Mutations at the interface between a nanobody and a BACON domain-containing protein

The target is a BACON domain-containing protein from Chitinophaga cymbidii; the sequence used may be a single domain of it.

Target sequence: MIFSACSKDKDKPSGGNHKVVFKAVGSAGTSISTVVYVDGGGENVTKTDLSGSTWESGELTFSSSVQAISFGVQATGPNASATMKVQIFVDGVMKKESSGTGTILVPSATYYF

Starting nanobody (VHH), numbered sequentially from its first residue: QVQLQESGGGLEQAGDSLRLSCAASGLTSSNNNMGWFRQAPGKEREFVAYIAWLVGSTYYTNSVKGRFTISRDNAKNTVYLQMNSLKPEDTAVYYCARAKEGIGYSYNEEDYYWGQGTQVTVSS

The two are predicted to dock like this:
Amino acid sequence: MIFSACSKDKDKPSGGNHKVVFKAVGSAGTSISTVVYVDGGGENVTKTDLSGSTWESGELTFSSSVQAISFGVQATGPNASATMKVQIFVDGVMKKESSGTGTILVPSATYYF
Amino acid sequence: QVQLQESGGGLEQAGDSLRLSCAASGLTSSNNNMGWFRQAPGKEREFVAYIAWLVGSTYYTNSVKGRFTISRDNAKNTVYLQMNSLKPEDTAVYYCARAKEGIGYSYNEEDYYWGQGTQVTVSS
Repeated sequence: MIFSACSKDKDKPSGGNHKVVFKAVGSAGTSISTVVYVDGGGENVTKTDLSGSTWESGELTFSSSVQAISFGVQATGPNASATMKVQIFVDGVMKKESSGTGTILVPSATYYF
Repeated sequence: QVQLQESGGGLEQAGDSLRLSCAASGLTSSNNNMGWFRQAPGKEREFVAYIAWLVGSTYYTNSVKGRFTISRDNAKNTVYLQMNSLKPEDTAVYYCARAKEGIGYSYNEEDYYWGQGTQVTVSS
């Protein structure tokens, strides 16, 4: 007897892949110039020549073999009280947040699955 | 937990070079940003050099730009300070610093883990 093994629930991500969003959120007057994210396989994705106080990666898909993800920002602030947050969302849930303050803004975050 | 081990300090003459090392261990944190600060006798601890670990960008106080270089070895979780063209004004205890979780860069000493310091003395 042969049954179809089709899953009845296609909305859940498989245990094999993750949907990830990286976000950077700076206070007024901050200026992001560079972002970097690195998967557990060692591949670097670098975006340069950025501007503005916020940035988002959009939705990215990571293989289940990836054990860690990280995200970092290079930005400047206008004064000592300026802030920059970096956030890692996995499958719609914020898993990590890191902040920097001041005129040098280089926060980063790493999440281990 | 987080431990920082500095090495490489010593007595040098003006114009000489010296390389400091700082090995970090106990790394359960996602924040590997590290730097060097120094404290001369009778003065407050001051920023010298900093490296944003993931991005790789480097920052220097003005008095050391062009003479000092901060670098890293990701595999060893070690940061270096190459100090060239040393001046008597560089005489200080040099402290390695590693940013606490959630800190990119800060002027507040409470935002870092600190090493014990290594003495650099530069005679004229």

No binding was measured here: the structures and the binding outcomes alike are predictions, drawn from computed models of the nanobody on its target.

1. The first variant carried L54I, S57D and G104D. In the parent, here the starting design, L54 in CDR2 packed against target residues V36, S70, F71 and S108, and S57, also in CDR2, lay against Q74. G104 in CDR3 formed a backbone-to-backbone hydrogen bond with S99. The binder carrying all three mutations was predicted to underperform the parent by a wide margin. The model gave no trustworthy placement, so its new contacts are unknown. Two added negative charges may have suited this largely uncharged surface poorly, but the three mutations cannot be separated. The parent was retained.

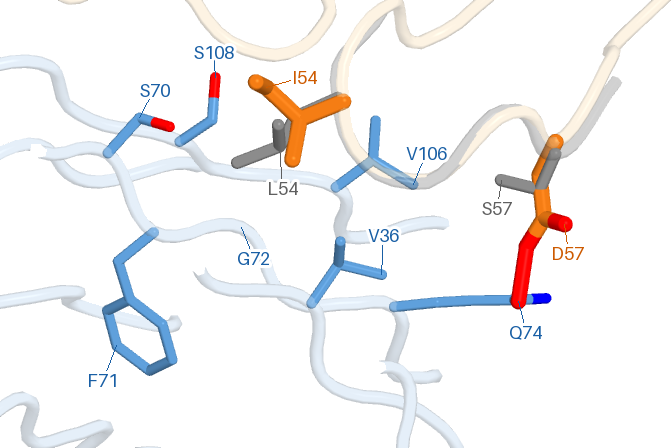
Close-up of L54I and S57D with target residues V36, S70, F71, G72, Q74, V106 and S108; the old side chains are gray, the new ones orange and the target's residues blue. The close-ups each come from a single predicted structure, whose polar contacts are dashed; some don't hold up in repeat predictions, and the text doesn't count them.

2. The second variant combined G104P and Y107F, both in CDR3. G104 made the backbone hydrogen bond to S99, whereas Y107 only grazed T103 of the target. The predicted affinity of the double variant, set against the parent, came out far behind. No dependable pose was obtained. Proline has no backbone N-H to offer and is more rigid than glycine, which may have disturbed the loop, although the contribution of Y107F remains unknown. Neither mutation was carried forward.

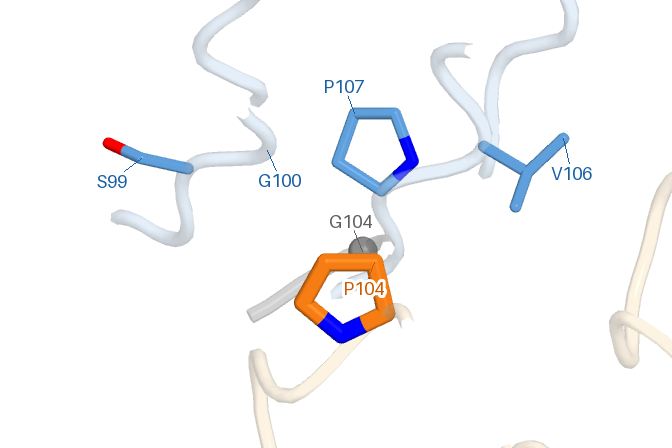
Close-up of G104P with target residues S99, G100, V106 and P107.

3. The third variant paired L54D in CDR2 with E101R in CDR3. L54 packed on V36, S70, F71 and S108, and E101 came only lightly near K96, a positively charged target residue. Computationally, the binder carrying both mutations bound much less favorably than the parent. Its contacts could not be assigned with confidence. A likely reason is misplaced charge: aspartate replaced a greasy side chain beside V36 and F71, and arginine put like charge near K96. The design did not change.

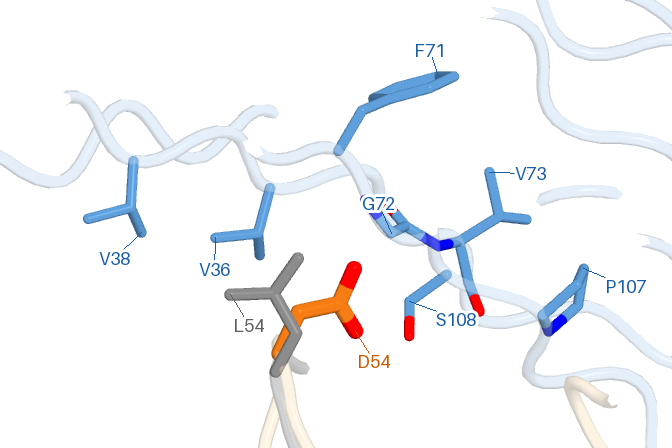
Close-up of L54D, laid onto the earlier design's pose, with target residues V36, V38, F71, G72, V73, P107 and S108.

4. The fourth variant carried a single mutation, E101T, in CDR3. In the parent, E101 made only slight contact with K96. If E101T were made, predicted binding of this nanobody to the target would probably be badly compromised. The variant yielded no reliable pose. Because nothing else changed, the loss belongs to this position. Threonine is uncharged, so the likeliest explanation is that the negative charge facing K96 mattered more than the light contact suggested. E101 was kept.

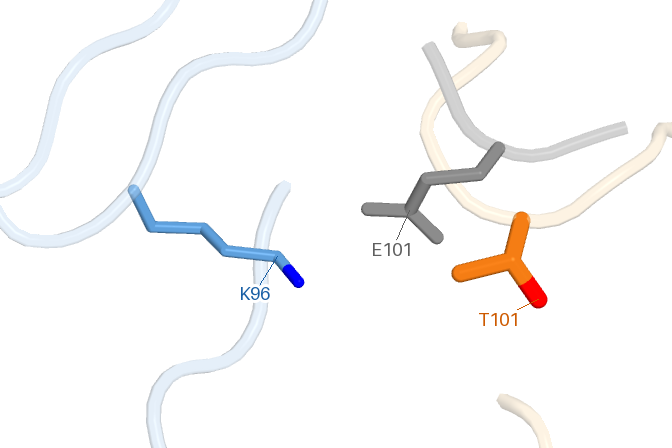
Close-up of E101T with target residue K96.

5. The fifth variant carried Y50G in CDR2 and G102S in CDR3. Y50 packed on V106, and G102 shared a backbone-to-backbone hydrogen bond with S99. The binder with both mutations was predicted to perform far below the parent. Again, no pose was firm enough to describe. Glycine has no side chain with which to cover V106, so the loss of the tyrosine ring is one plausible cause; the effect of G102S cannot be told apart from it. The parent stood.

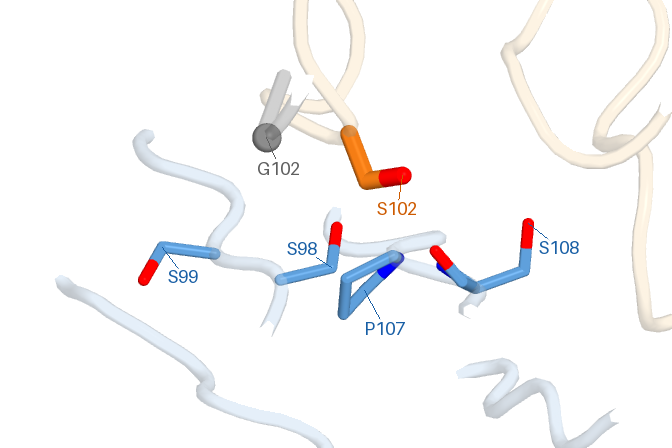
Close-up of G102S, laid onto the earlier design's pose, with target residues S98, S99, P107 and S108.

6. The sixth variant carried S30D in CDR1, L54W in CDR2 and Y105E in CDR3. S30 had no steady target contact, L54 packed on V36, S70, F71 and S108, and Y105 packed on I104. The predicted affinity of this triple variant came out far behind that of the parent. The modeled complex was too uncertain to show what replaced the old contacts. Glutamate is a poor match for the hydrophobic I104, which may have contributed, but the tryptophan and the aspartate were tested alongside it. None of the three was kept.

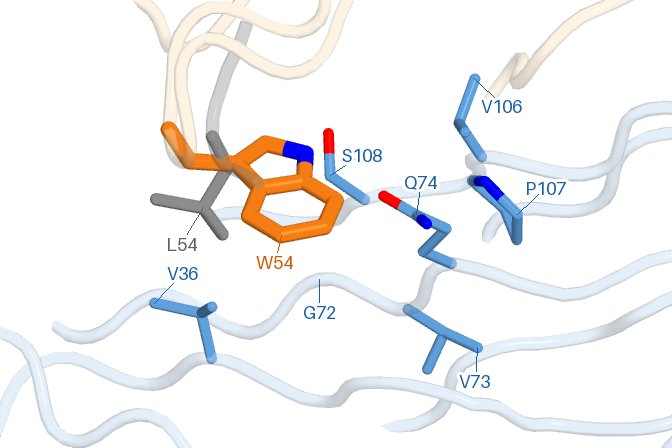
Close-up of L54W with target residues V36, G72, V73, Q74, V106, P107 and S108.

7. The seventh variant combined V55I in CDR2 with Y105F in CDR3. V55 packed on G72, V73 and Q74, while Y105 packed on I104. Computationally, the binder carrying both mutations bound favorably compared with the parent. I55 kept the earlier contacts and added V36, and F105 still packed on I104. The longer isoleucine may have extended the hydrophobic contact, while phenylalanine kept an aromatic ring on I104 without the hydroxyl. The pair does not reveal which mutation helped. Both were carried forward, making this variant the new parent.

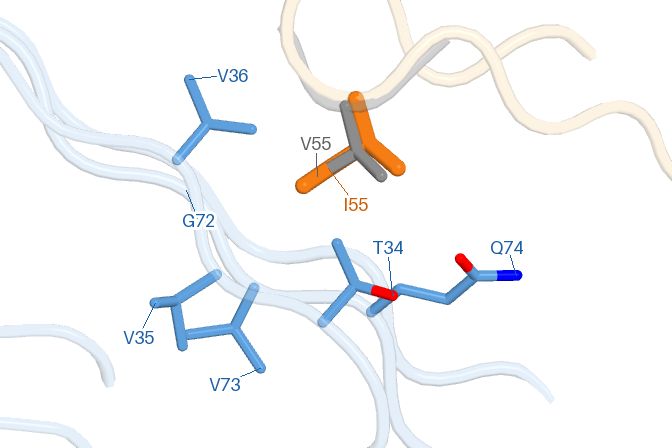
Close-up of V55I with target residues T34, V35, V36, G72, V73 and Q74.

8. The eighth variant carried G102Y alone, in CDR3. In the new parent, G102 formed a backbone-to-backbone hydrogen bond with S99. If G102Y were made, predicted binding to the target would probably be severely compromised. No confident arrangement of the complex emerged. The loss can be assigned to this one mutation, and the probable reason is size: tyrosine puts a large ring where glycine had no side chain, close to the target backbone. G102 was retained.

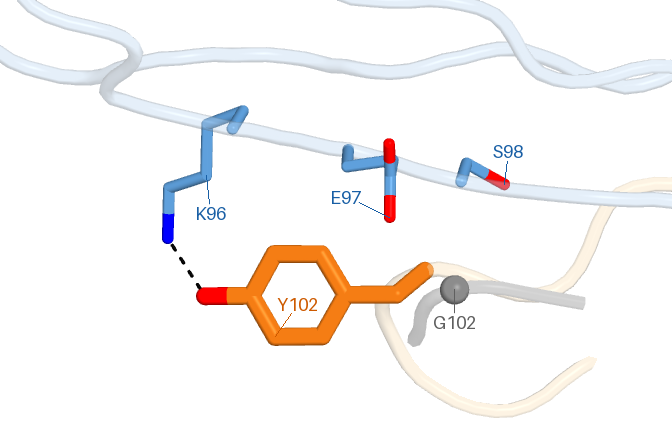
Close-up of G102Y with target residues K96, E97 and S98.

9. The ninth variant carried G104W alone, two positions further along CDR3. G104 also made a backbone-to-backbone hydrogen bond with S99. The tryptophan variant was predicted to underperform the parent by a wide margin, and its pose could not be trusted. With no second mutation to share the blame, the result indicates that tryptophan is unsuited to this position. Its bulk probably could not be accommodated where the loop's backbone lay against the target. G104 was retained.

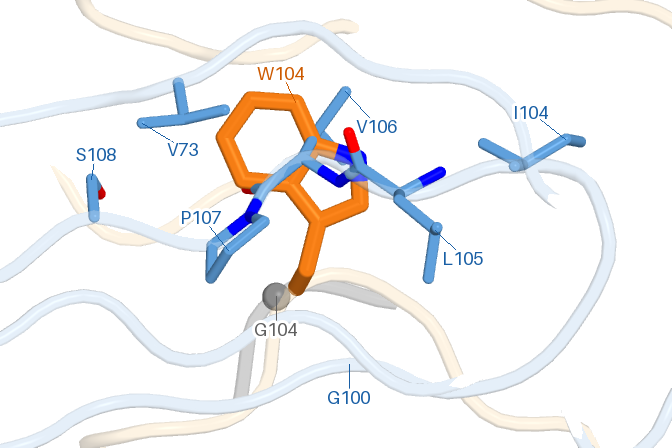
Close-up of G104W, laid onto the earlier design's pose, with target residues V73, G100, I104, L105, V106, P107 and S108.

10. The tenth variant carried L54V in CDR2 with G102T and F105H in CDR3. L54 packed on V36, S70, F71 and S108; G102 held its backbone hydrogen bond to S99; and F105 packed on I104. The predicted affinity of the triple variant fell far behind the parent's. Its interface could not be resolved. Histidine is more polar than phenylalanine and so probably a weaker partner for I104, but this cannot be isolated from the changes at 54 and 102. The parent was unchanged.

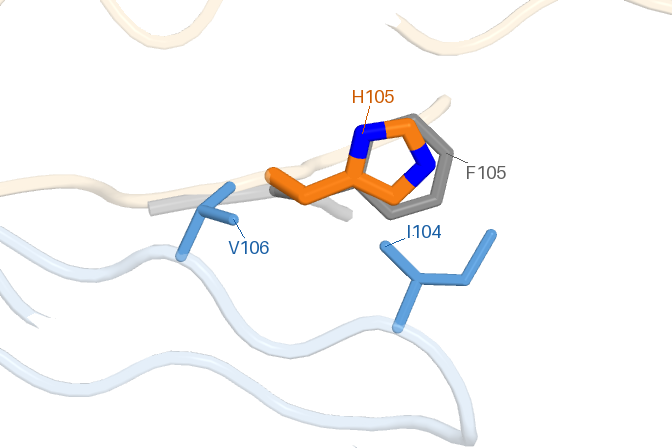
Close-up of F105H with target residues I104 and V106.

11. The eleventh variant carried S29N and N31S in CDR1 and S57A in CDR2. S29 had no steady target contact, N31 only brushed S108, and S57 lightly touched Q74 and V106. Computationally, the binder with these three mutations bound favorably compared with the parent. N29 still lacked a steady contact, S31 lightly reached both S108 and T110, and A57 packed on Q74. The small, nonpolar alanine may have settled more closely against Q74, though the gain belongs to the set. All three mutations were carried forward into a new parent.

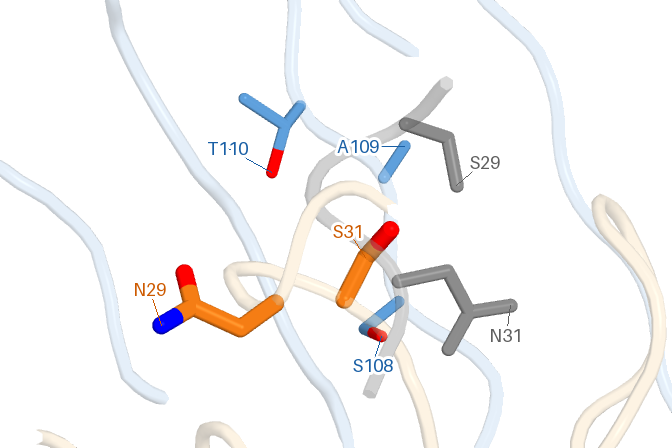
Close-up of N31S and S29N with target residues S108, A109 and T110.

12. The twelfth variant carried I55V alone, returning this CDR2 position to its original residue in a changed background. I55 packed on V35, V36, G72, V73 and Q74. If I55V were made, predicted binding to the target would probably be improved. V55 gave up the contact with V35 but kept the other four. The contacts alone do not explain why a smaller side chain with fewer partners fared better. Valine was carried forward, and this variant became the parent.

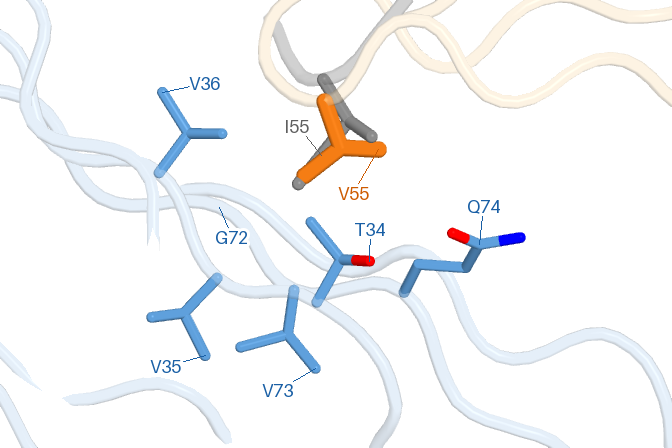
Close-up of I55V with target residues T34, V35, V36, G72, V73 and Q74.

13. The thirteenth variant carried S31N and N33T in CDR1 and Y59F in CDR2. S31 was now hydrogen-bonded to T110, the side chain of N33 was hydrogen-bonded to the backbone of V106, and Y59 packed on I104 and V106. The binder carrying all three was predicted to perform far worse than the parent. N31 only grazed S108, T33 had no steady contact, and F59 kept both of its partners. W53 gained packing on S70, while G102 lost its backbone hydrogen bond to S98. The loss of several polar contacts is the likely cause, without singling out one mutation. The parent was kept.

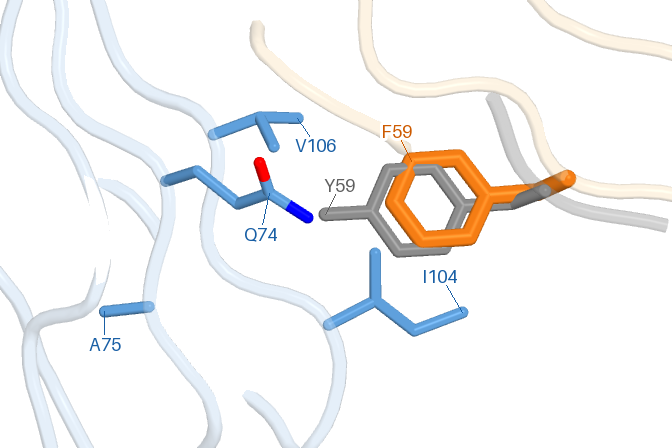
Close-up of Y59F with target residues Q74, A75, I104 and V106.

14. The fourteenth variant carried N29D and N32Y in CDR1 and A57S in CDR2. N29 packed on Y112, N32 had no steady contact, and A57 packed on Q74. The predicted affinity of the variant came out far behind the parent's. D29 nevertheless added a hydrogen bond to Y112 while still packing on it, Y32 remained without a steady contact, and S57 stayed on Q74. L54 gained contact with V36 as V55 lost it. These contacts do not account for so large a drop. No mutation was carried forward.

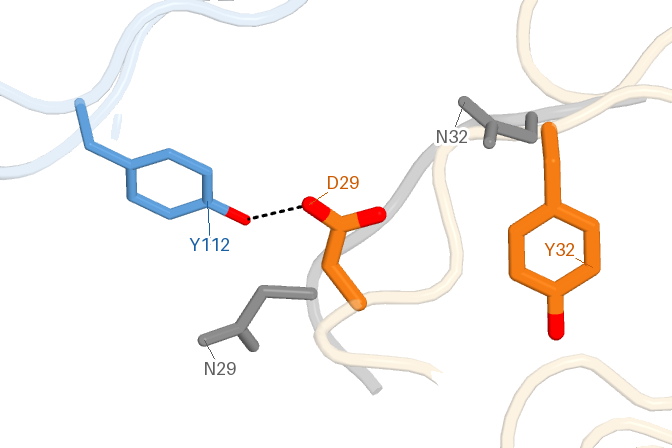
Close-up of N29D and N32Y with target residue Y112.

15. The fifteenth variant carried G104K alone, in CDR3. In the current parent, G104 only lightly touched S99, V106 and P107. Computationally, the lysine variant bound far less favorably than the parent, and no credible pose was recovered. The single change places the loss at this position. Lysine brings a long, charged side chain to a spot where glycine had none, and its size, charge or both may have been unwelcome. G104 remained.

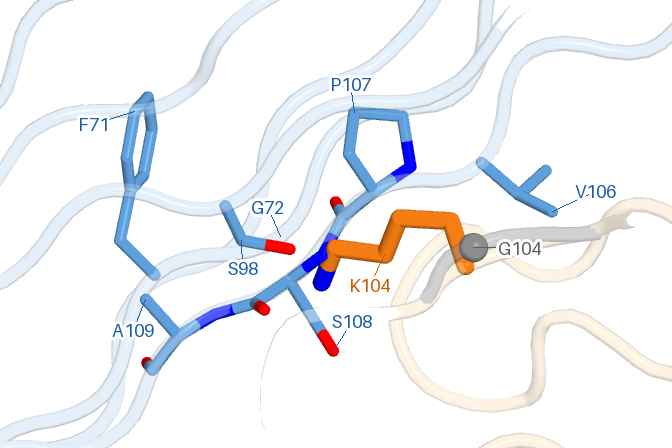
Close-up of G104K, laid onto the earlier design's pose, with target residues F71, G72, S98, V106, P107, S108 and A109.

16. The sixteenth variant carried L54I and Y59R in CDR2 and F105I in CDR3. L54 packed on S70, F71 and G72, Y59 on I104 and V106, and F105 on I104. If these mutations were made together, predicted binding to the target would probably be severely compromised. The new contacts could not be read from the model. Arginine would set a positive charge against the hydrophobic I104 and V106, a plausible source of trouble, but the three effects remain mixed. The parent stood.

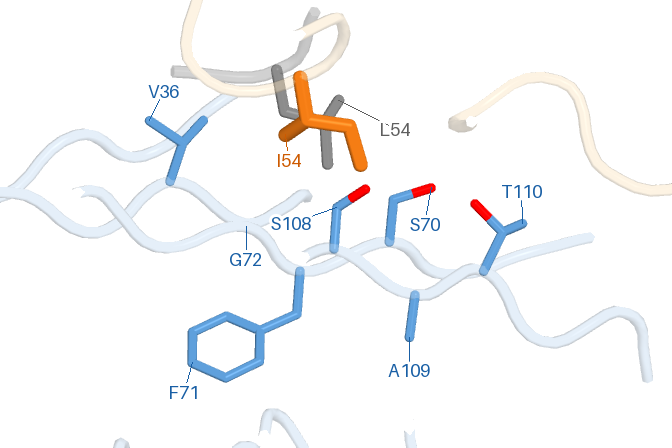
Close-up of L54I with target residues V36, S70, F71, G72, S108, A109 and T110.

17. The seventeenth variant paired L54V in CDR2 with G102N in CDR3. L54 packed on S70, F71 and G72, and the backbone of G102 was hydrogen-bonded to S98. The double variant was predicted to underperform the parent, though not drastically. V54 packed on V36, G72 and S108, losing S70 and F71. N102 both hydrogen-bonded to and packed on S98, and the backbone of S31 gained a hydrogen bond to S108. The shorter valine may have covered F71 less well, but the role of G102N is unresolved. Neither mutation was kept.

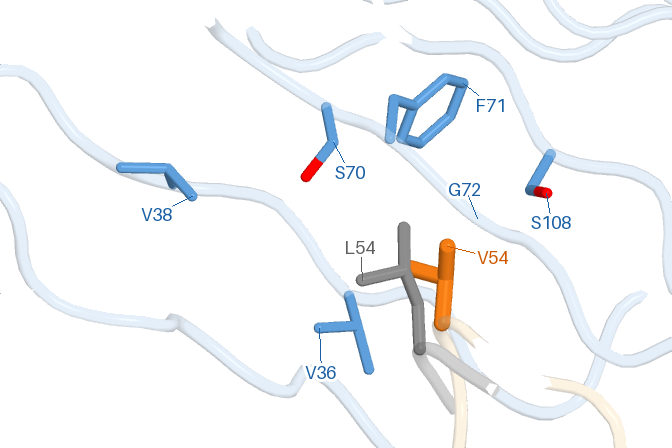
Close-up of L54V with target residues V36, V38, S70, F71, G72 and S108.

18. The eighteenth variant carried S31D in CDR1, V55N in CDR2 and G102D in CDR3. S31 was hydrogen-bonded to T110, V55 packed on V36, G72, V73 and Q74, and the backbone of G102 was hydrogen-bonded to S98. The predicted affinity of the triple variant lagged far behind the parent's, and its binding pose was not dependable. Polar asparagine is a poor substitute for valine beside V36 and V73, which may explain part of the loss; the two aspartates may explain the rest. The parent was unchanged.

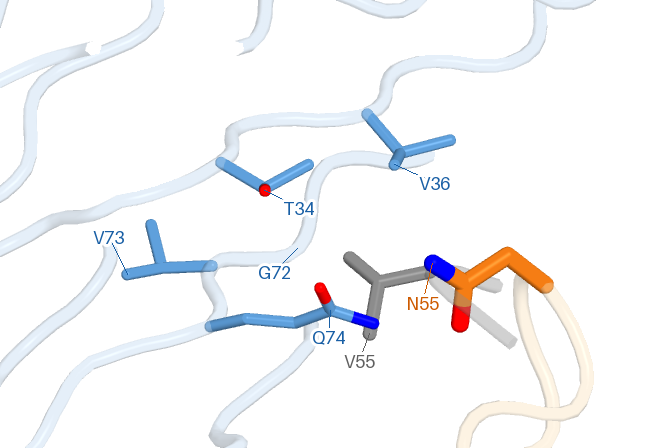
Close-up of V55N with target residues T34, V36, G72, V73 and Q74.

19. The nineteenth variant carried S31A in CDR1 and A57V in CDR2. S31 was hydrogen-bonded to T110, and A57 packed on Q74. Computationally, the binder with both mutations bound unfavorably compared with the parent, by a clear but not extreme margin. A31 made a backbone hydrogen bond to S108 instead, and V57 still packed on Q74. Alanine lacks the serine hydroxyl, so the lost bond to T110 is a reasonable explanation, though A57V may also have contributed. Neither mutation was adopted.

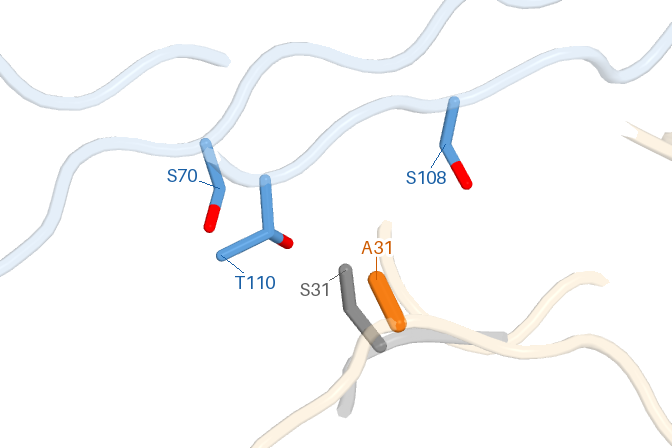
Close-up of S31A with target residues S70, S108 and T110.

The best design overall was therefore the twelfth variant, which differs from the starting nanobody by S29N, N31S, S57A and Y105F. It was predicted to bind far better than the starting design, with moderate confidence in its modeled interface.

Final nanobody sequence: QVQLQESGGGLEQAGDSLRLSCAASGLTNSSNNMGWFRQAPGKEREFVAYIAWLVGATYYTNSVKGRFTISRDNAKNTVYLQMNSLKPEDTAVYYCARAKEGIGFSYNEEDYYWGQGTQVTVSS

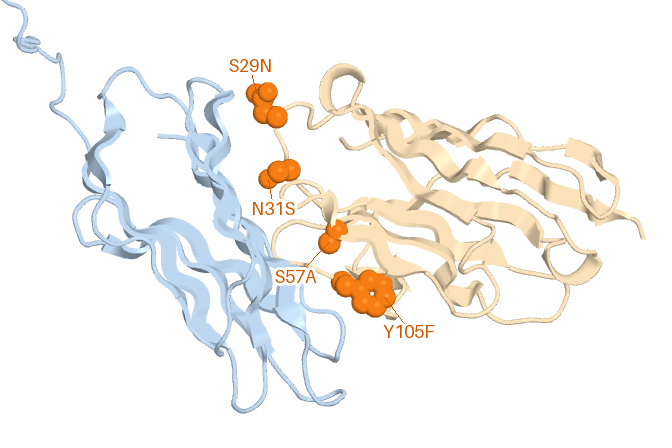
The whole final complex, with the target in pale blue, the binder in pale orange and the side chains that differ from the start as orange spheres.

What this target wants from a binder

The predictions favor a hydrophobic CDR2 set against V36, F71, G72 and V73 of the target. Leucine at 54 outlasted isoleucine, valine, aspartate and tryptophan, though none was tested alone. Valine at 55 was preferred to isoleucine in a direct comparison within the later background. A small residue suits 57, where alanine packed on Q74. Around I104 and V106, aromatic residues at 50, 59 and 105 are the safer choice; phenylalanine at 105 arrived with an improvement, while glutamate, histidine and isoleucine there appeared only in losing combinations.

The polar contacts are few and specific. The predictions favor asparagine at 33, which reaches the backbone of V106, and serine at 31, which reaches T110. Asparagine at 29, beside Y112, came in with a successful set, so its own share is unknown. Glutamate at 101 deserves protection: its replacement by threonine alone was heavily penalized, and the final model shows it in a salt bridge with K96.

Glycines 102 and 104 are best left alone. Tyrosine at 102, and tryptophan or lysine at 104, were each strongly unfavorable as single changes, and every other substitution tried at either position fell in a losing variant. The main things to avoid are side chains on these two glycines, charge set against the hydrophobic patches, and loss of the negative charge near K96.